Tuning a minibinder against a Bacillus isochorismatase family protein

The starting design is an 87-residue minibinder that lays its first strand along an isochorismatase family protein from the Bacillus cereus group, with a helix alongside. All structures and binding effects described here come from computation, not measurement.

Target sequence: MKKALLVIDVQAGMYTAGMPVHNGEKFLEILQELIGECRSNDIPVIYVKHNGPKDHPLEKGTEGWKVHEAIAPQKGDRIVEKTTPDSFHKTNLNEVLQEKGIEHVIIGSGAK

Starting binder: NNFPSFAEIRLNFGKIEKKGGKLVRRATANINLLDGTEYILEIEFDKKTGKLKLLKAEADDDDDDEEKAKKLFEKYKDIFISMFEFQ

Predicted complex (target, then binder):
Amino acid sequence: MKKALLVIDVQAGMYTAGMPVHNGEKFLEILQELIGECRSNDIPVIYVKHNGPKDHPLEKGTEGWKVHEAIAPQKGDRIVEKTTPDSFHKTNLNEVLQEKGIEHVIIGSGAK
Amino acid sequence: NNFPSFAEIRLNFGKIEKKGGKLVRRATANINLLDGTEYILEIEFDKKTGKLKLLKAEADDDDDDEEKAKKLFEKYKDIFISMFEFQ
């Protein structure tokens, strides 16, 4: 059974937006360790980034838009971009998951 | 609302079936949360429309867990859809 790790909306702007992320440090520690284990076992790590509009904490092209530095993507990782906060509508996530026949996903999601 | 989360989702796909002019595929989704709670969903994907339907939701032993299972279905609905094959 083929697995993938999805890292969803774990971006710098969520940590600098003035609203606390509950247990954010612990979440990042667990996620960092999980990413390391996945890489060691050849489990693909797929990042999903939210492209926020102007003046949003995750405005595309700003520092807040970047994946959090503690879990930064590496060369060869797939990155899927989305513009809807609660949906993957009009993304290429389907193509990414189906290329490898993924039937099993581990998901780490940031706030929102 | 600022609560990061972890989940593990495994889909077990059934066969593609033709029912009354519809082309559908069912799957069982096992969702495991970090606290050890397991939810089991029966879901049906309409391959012509791309729409996903929740047929049944189960959780360990609590009636309130059915409502949480329905919320998890909505939360991960688009990920489920992304895992189904089109055509």
């Amino acid at each position: 059974m083929k697995k993938a790790l999805l890292v969803i909306d774990v971006q710098a702007g969520m940590y600098t937006a003035g609203m606390p992320v509950h247990n954010g440090e612990k979440f990042l520690e667990i996620l960092q360790e999980l990413i390391g284990e996945c890489r060691s076992n050849d489990i693909p790590v797929i990042y999903v980034k939210h492209n926020g509009p102007k003046d949003h904490p995750l405005e595309k092209g700003t520092e807040g838009w970047k994946v959090h530095e503690a879990i930064a993507p590496q060369k060869g990782d797939r990155i899927v971009e989305k513009t809807t906060p609660d949906s993957f509508h009009k993304t290429n996530l389907n193509e990414v998951l189906q290329e490898k026949g993924i039937e099993h996903v581990i998901i780490g999601s940031g706030a929102k | 609302n600022n609560f990061p989360s972890f989940a593990e989702i495994r889909l077990n796909f059934g066969k593609i079936e033709k029912k009354g002019g519809k082309l559908v595929r069912r799957a069982t989704a096992n969702i495991n949360l970090l606290d050890g709670t397991e939810y089991i969903l029966e879901i049906e994907f309409d391959k012509k429309t791309g729409k996903l339907k929740l047929l049944k939701a189960e959780a360990d032993d609590d009636d309130d867990d059915e409502e949480k299972a329905k919320k998890l279905f909505e939360k991960y609905k688009d990920i489920f859809i992304s895992m189904f094959e089109f055509q």

The binder's first strand and the loop before it form backbone hydrogen bonds with the target's E103, V105, I107 and S109. Binder F6 lies against a target helix, while the binder's own helix meets the target around F88, L93 and N94. Each round mutates the best design so far and is compared with it.

Round 1. What does F6I/I9M/N12D do to the first strand?

Result: It is predicted to weaken binding greatly. No reliable pose emerges. Previously, F6 touched the target's F27, I30, L31 and L34, I9 touched its V105 and I107, and N12 was peripheral. Smaller isoleucine and flexible methionine may fit these greasy surfaces less well.

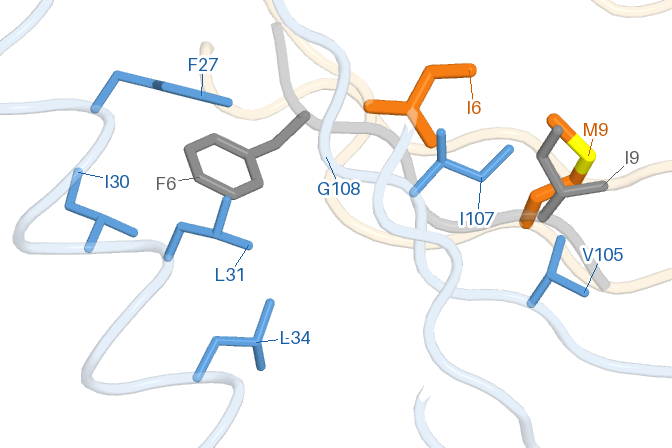
F6I and I9M, laid onto the earlier pose near target F27, L34 and V105, with old side chains gray, new ones orange and target residues blue. These views use one predicted model apiece and draw its polar contacts as dashes; the description keeps to bonds found in a majority of the models.

Round 2. How does S5E/R10N/F86A, spanning loop, strand and helix, fare?

Result: The modelled interface improves. E5 keeps serine's backbone bond to target S109, and its longer side chain reaches target F27 and K112. N10 stays against target H104 but leaves M1. Where F86 only grazed target Q98, A86 nestles against L97 and Q98, suggesting that a small residue suits this spot. Binder F3 also moves from target H22 onto K26, F27 and I30. All three mutations carry forward, sharing the credit.

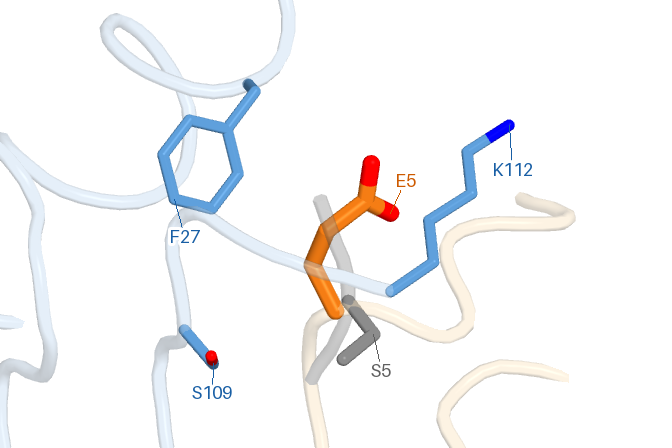
S5E with target F27, S109 and K112.

Round 3. What follows from trimming loop and helix side chains with F3G/I79V/S82A?

Result: The variant scores below the best design so far. Glycine gives up the F3 ring's contacts with target K26, F27 and I30. V79 still meets target F88 and I107, and A82 still meets L93 and N94, so the missing ring is the likeliest cause.

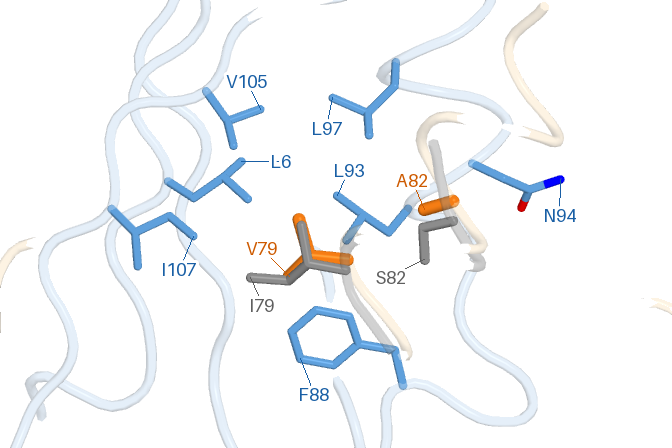
I79V and S82A near target F88, L93, N94 and I107.

Round 4. What about A7V/L11P/K68E, in the strand and helix?

Result: Predicted binding is about unchanged, and the mutations are not kept. V7 preserves the backbone bond to target I107. Proline, which has no amide hydrogen, trades L11's backbone bond with target E103 for one with H104. Position 68 has no lasting target contact either way. Binder F3 returns to target H22, so that shift need not be costly.

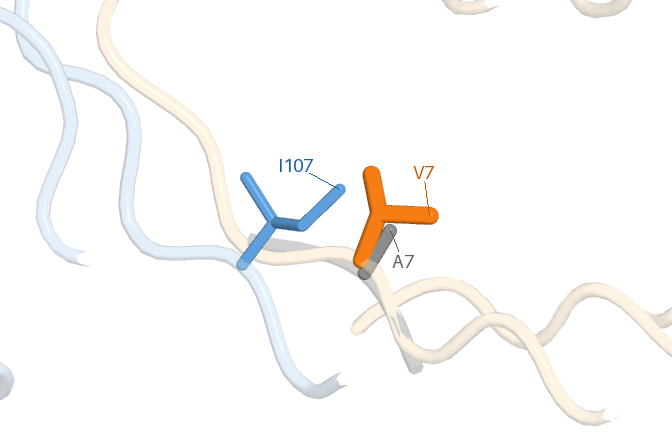
A7V beside target I107.

Round 5. How does P4V/E8Y/K75V affect loop, strand and helix?

Result: The modelled interface deteriorates sharply. Y8 still touches target I106 but loses glutamate's hydrogen bond to H104, and V75 cannot supply lysine's bond to the backbone of target K112. V4 gains contact with target V21 and F27, which apparently does not compensate.

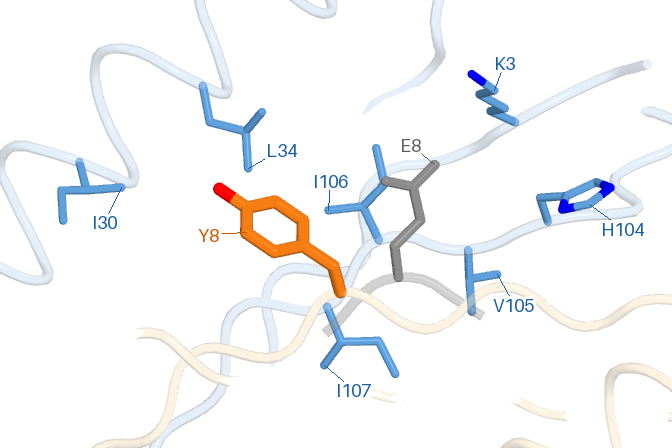
E8Y near target H104 and I106.

Round 6. What happens with E5W/L11R/M83K in those same three segments?

Result: The set is computed to be highly unfavorable. The binder cannot be placed with confidence. E5 had adjoined target S109, L11 had paired with E103, and M83 had rested on E103 and V105. Bulky tryptophan, or a lysine charge beside hydrophobic V105, could be responsible.

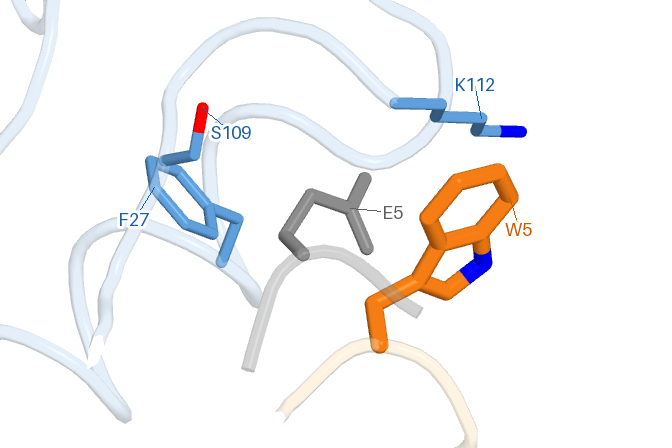
E5W, laid onto the earlier pose near target F27, S109 and K112.

Round 7. Where does A7V/D78A/A86F, in strand and helix, lead?

Result: It scores far below the best design so far. Alanine loses D78's hydrogen bonds to target S87 and the F88 backbone, and the restored F86 touches target Q98 and G101 but not L97. V7 keeps its backbone bond and was tolerated in round 4, which points toward the helix mutations.

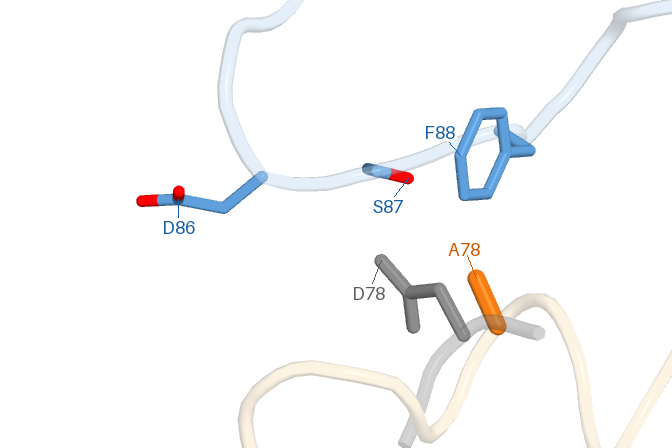
D78A beside target S87 and F88.

Round 8. What is the effect of F6Y/I9T/E85L, again in strand and helix?

Result: A large loss of binding is predicted. Y6 keeps target L34 and meets I106, but leaves F27, I30 and L31. T9 retains its backbone bond without isoleucine's side-chain contacts to target V105 and I107. L85 still touches target N94. Both strand mutations bring a hydroxyl to a hydrophobic surface, a plausible cost.

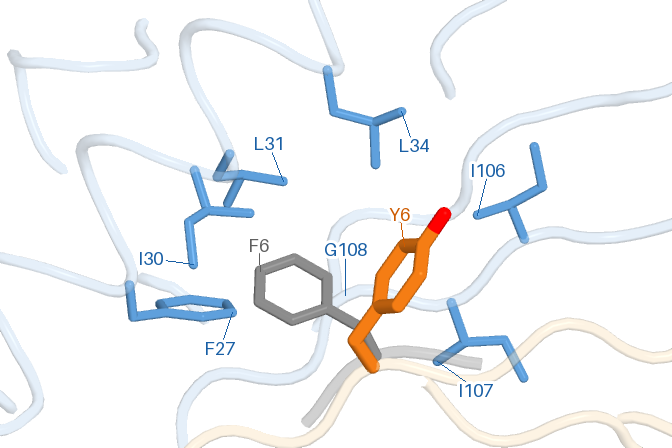
F6Y among target F27, I30, L31, L34 and I106.

Round 9. How do the strand and final residue respond to A7S/E8H/Q87E?

Result: The modelled interface deteriorates severely. There is no dependable pose to inspect. Beforehand, A7 paired with target I107, E8 bonded to H104, and Q87 skimmed I102 and E103. Losing glutamate at 8 or adding one near target E103 might matter, but the cause is unresolved.

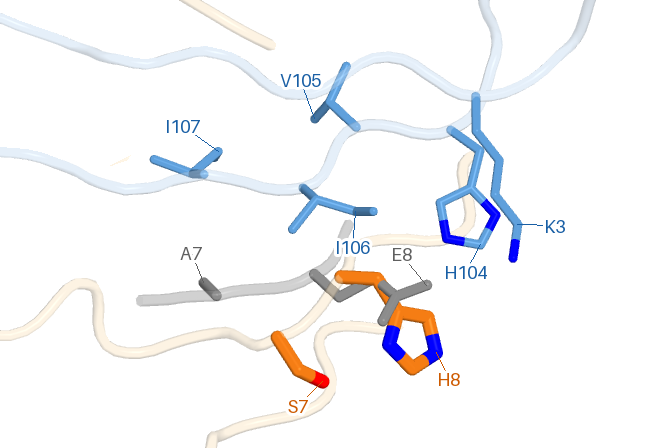
E8H and A7S, laid onto the earlier pose near target H104, I106 and I107.

Round 10. What comes of L11I in the strand with K75R/E85R in the helix?

Result: L11I/K75R/E85R is predicted to weaken binding. I11 and R85 keep their predecessors' target partners, E103 and N94. R75 hydrogen-bonds to target S109 instead of the K112 backbone, and binder F3 leaves the target helix. These changes offer no clear explanation.

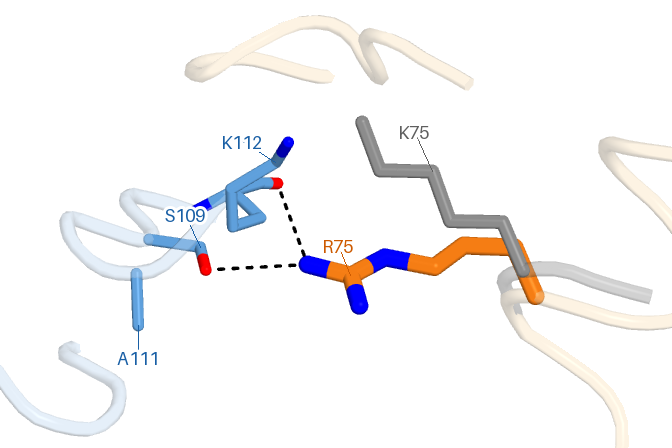
K75R near target S109 and K112.

Round 11. How does F6L/F13R/I79V play out in strand and helix?

Result: It is computed to be strongly unfavorable. L6 reaches target F27 and I30 but not L31, L34 or G108, so leucine seems too small to replace the ring. R13 loses phenylalanine's contact with target E103, despite its opposite charge. V79 keeps isoleucine's partners.

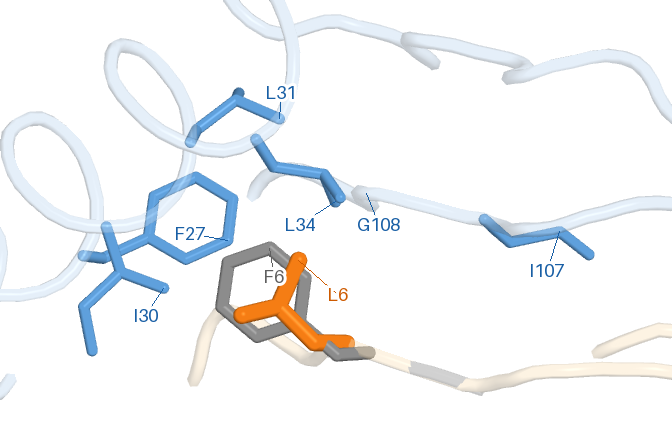
F6L among target F27, I30, L31 and L34.

Round 12. What does A7L/L11S/K75Y bring to strand and helix?

Result: The modelled interface deteriorates. L7 adds side-chain contact with target I107, and S11 keeps the backbone bond to E103. Y75 exchanges lysine's bond to target K112 for contact with target D86. The whole pose shifts, perhaps to accommodate the bulkier residues.

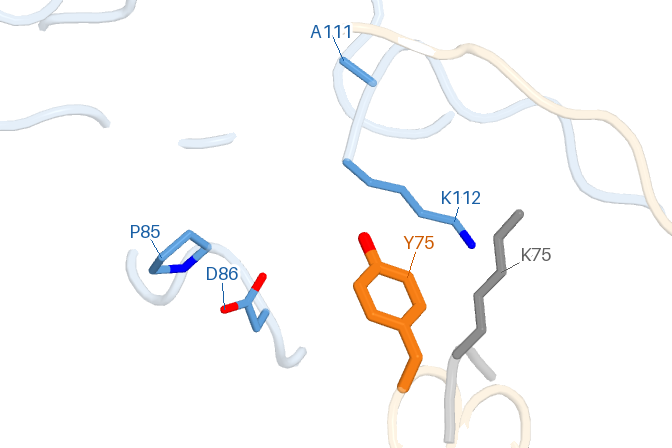
K75Y near target D86 and K112.

Round 13. What if the helix is remodelled with D78I/I79M/S82T?

Result: This is predicted to weaken binding substantially. I78 touches target F88 but cannot make aspartate's hydrogen bonds, echoing round 7. M79 moves from target I107 to V105, and T82 from L93 to L97. The lost polar anchor is a reasonable suspect, though it is not isolated.

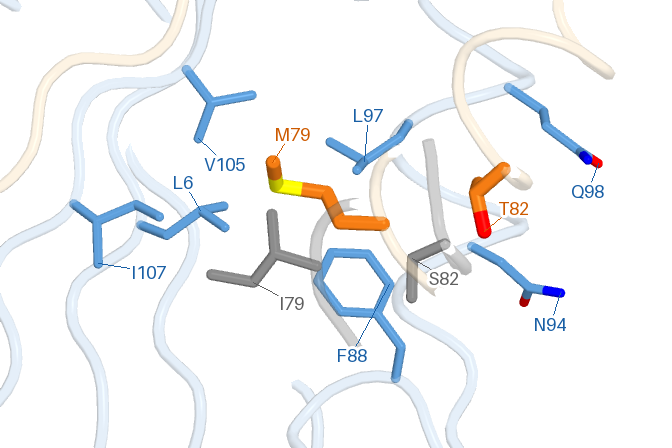
I79M and S82T near target F88, N94, L97 and V105.

Round 14. How does L11P/I79V/M83L suit the strand and helix?

Result: It is predicted to strengthen binding. P11 rests against target E103 and H104, moving its backbone bond to H104. V79 keeps target F88 and I107, while branched L83 adds target L97 to methionine's contacts, possibly filling this hydrophobic patch better. Binder N10 gains a hydrogen bond to target H104, E85 gains one to N94, and E8 leaves H104, pairing with target K3. L11P and I79V appeared earlier in sets that brought no gain, so M83L or the combination may be responsible. All three carry forward.

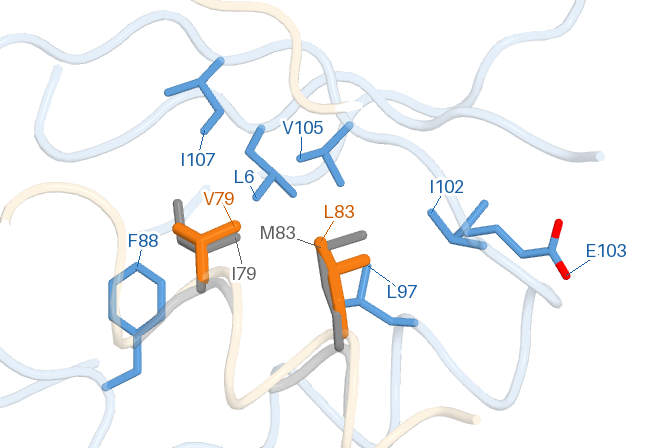
I79V and M83L near target F88, L97, V105 and I107.

Round 15. What does E8P/S82A/E85P do to this updated strand and helix?

Result: The variant scores far lower. Its placement on the target is uncertain. The prolines remove the carboxylates that bonded to target K3 and N94, and may distort both strand and helix. Alanine also strips the hydroxyl from S82, which lay against target L93 and N94.

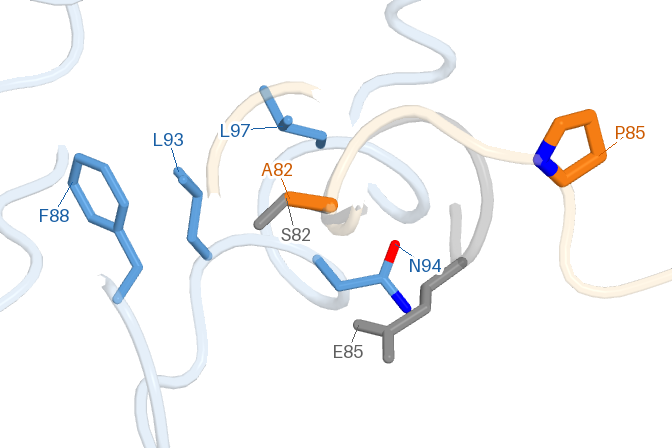
S82A and E85P near target L93 and N94.

Round 16. What is the outcome of F3G/P11L/K22H, in the loop and two strands?

Result: Predicted binding weakens markedly. G3 abandons target N23, K26, F27 and I30, much as in round 3. L11 only brushes target E103, without proline's bond to H104, and binder E8 loses its salt bridge. Position 22 stays clear of the interface, so the other two mutations are likelier causes.

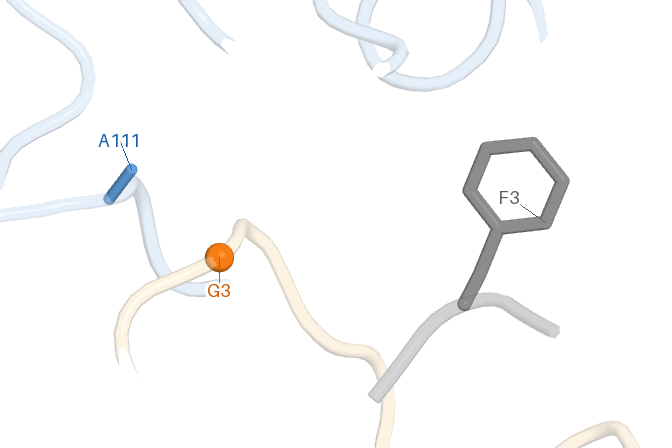
F3G near target A111, with the old binder laid onto the new pose.

The best design overall comes from round 14 and carries S5E/R10N/L11P/I79V/M83L/F86A. It scores far above the start, with a confidently predicted interface.

Final binder: NNFPEFAEINPNFGKIEKKGGKLVRRATANINLLDGTEYILEIEFDKKTGKLKLLKAEADDDDDDEEKAKKLFEKYKDVFISLFEAQ

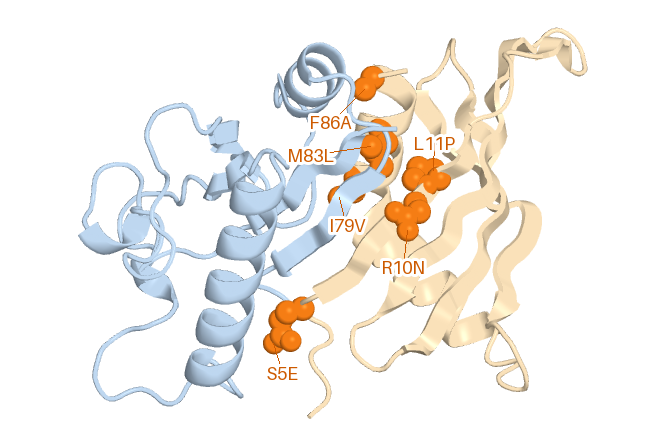
The final complex, with the target pale blue, the binder pale orange and side chains that differ from the start as orange spheres.

What does this target want? The predictions favor a strand paired along the target's H104 to S109, with phenylalanines at binder positions 3 and 6 covering the helix around target F27 and isoleucine at 9 against V105 and I107. Glutamate at 5 and 8, asparagine at 10 and proline at 11 complete this edge. On the binder's helix, they favor aspartate at 78 for target S87 and F88, glutamate at 85 for N94, compact hydrophobic residues at 79 and 83, and small residues at 82 and 86.

They disfavor removing the ring at 3, replacing F6 or I9, losing the carboxylate at 8 or 78, replacing K75, and putting charge at 83 or proline at 8 or 85. Because mutations always came in groups, each single-position preference remains an inference.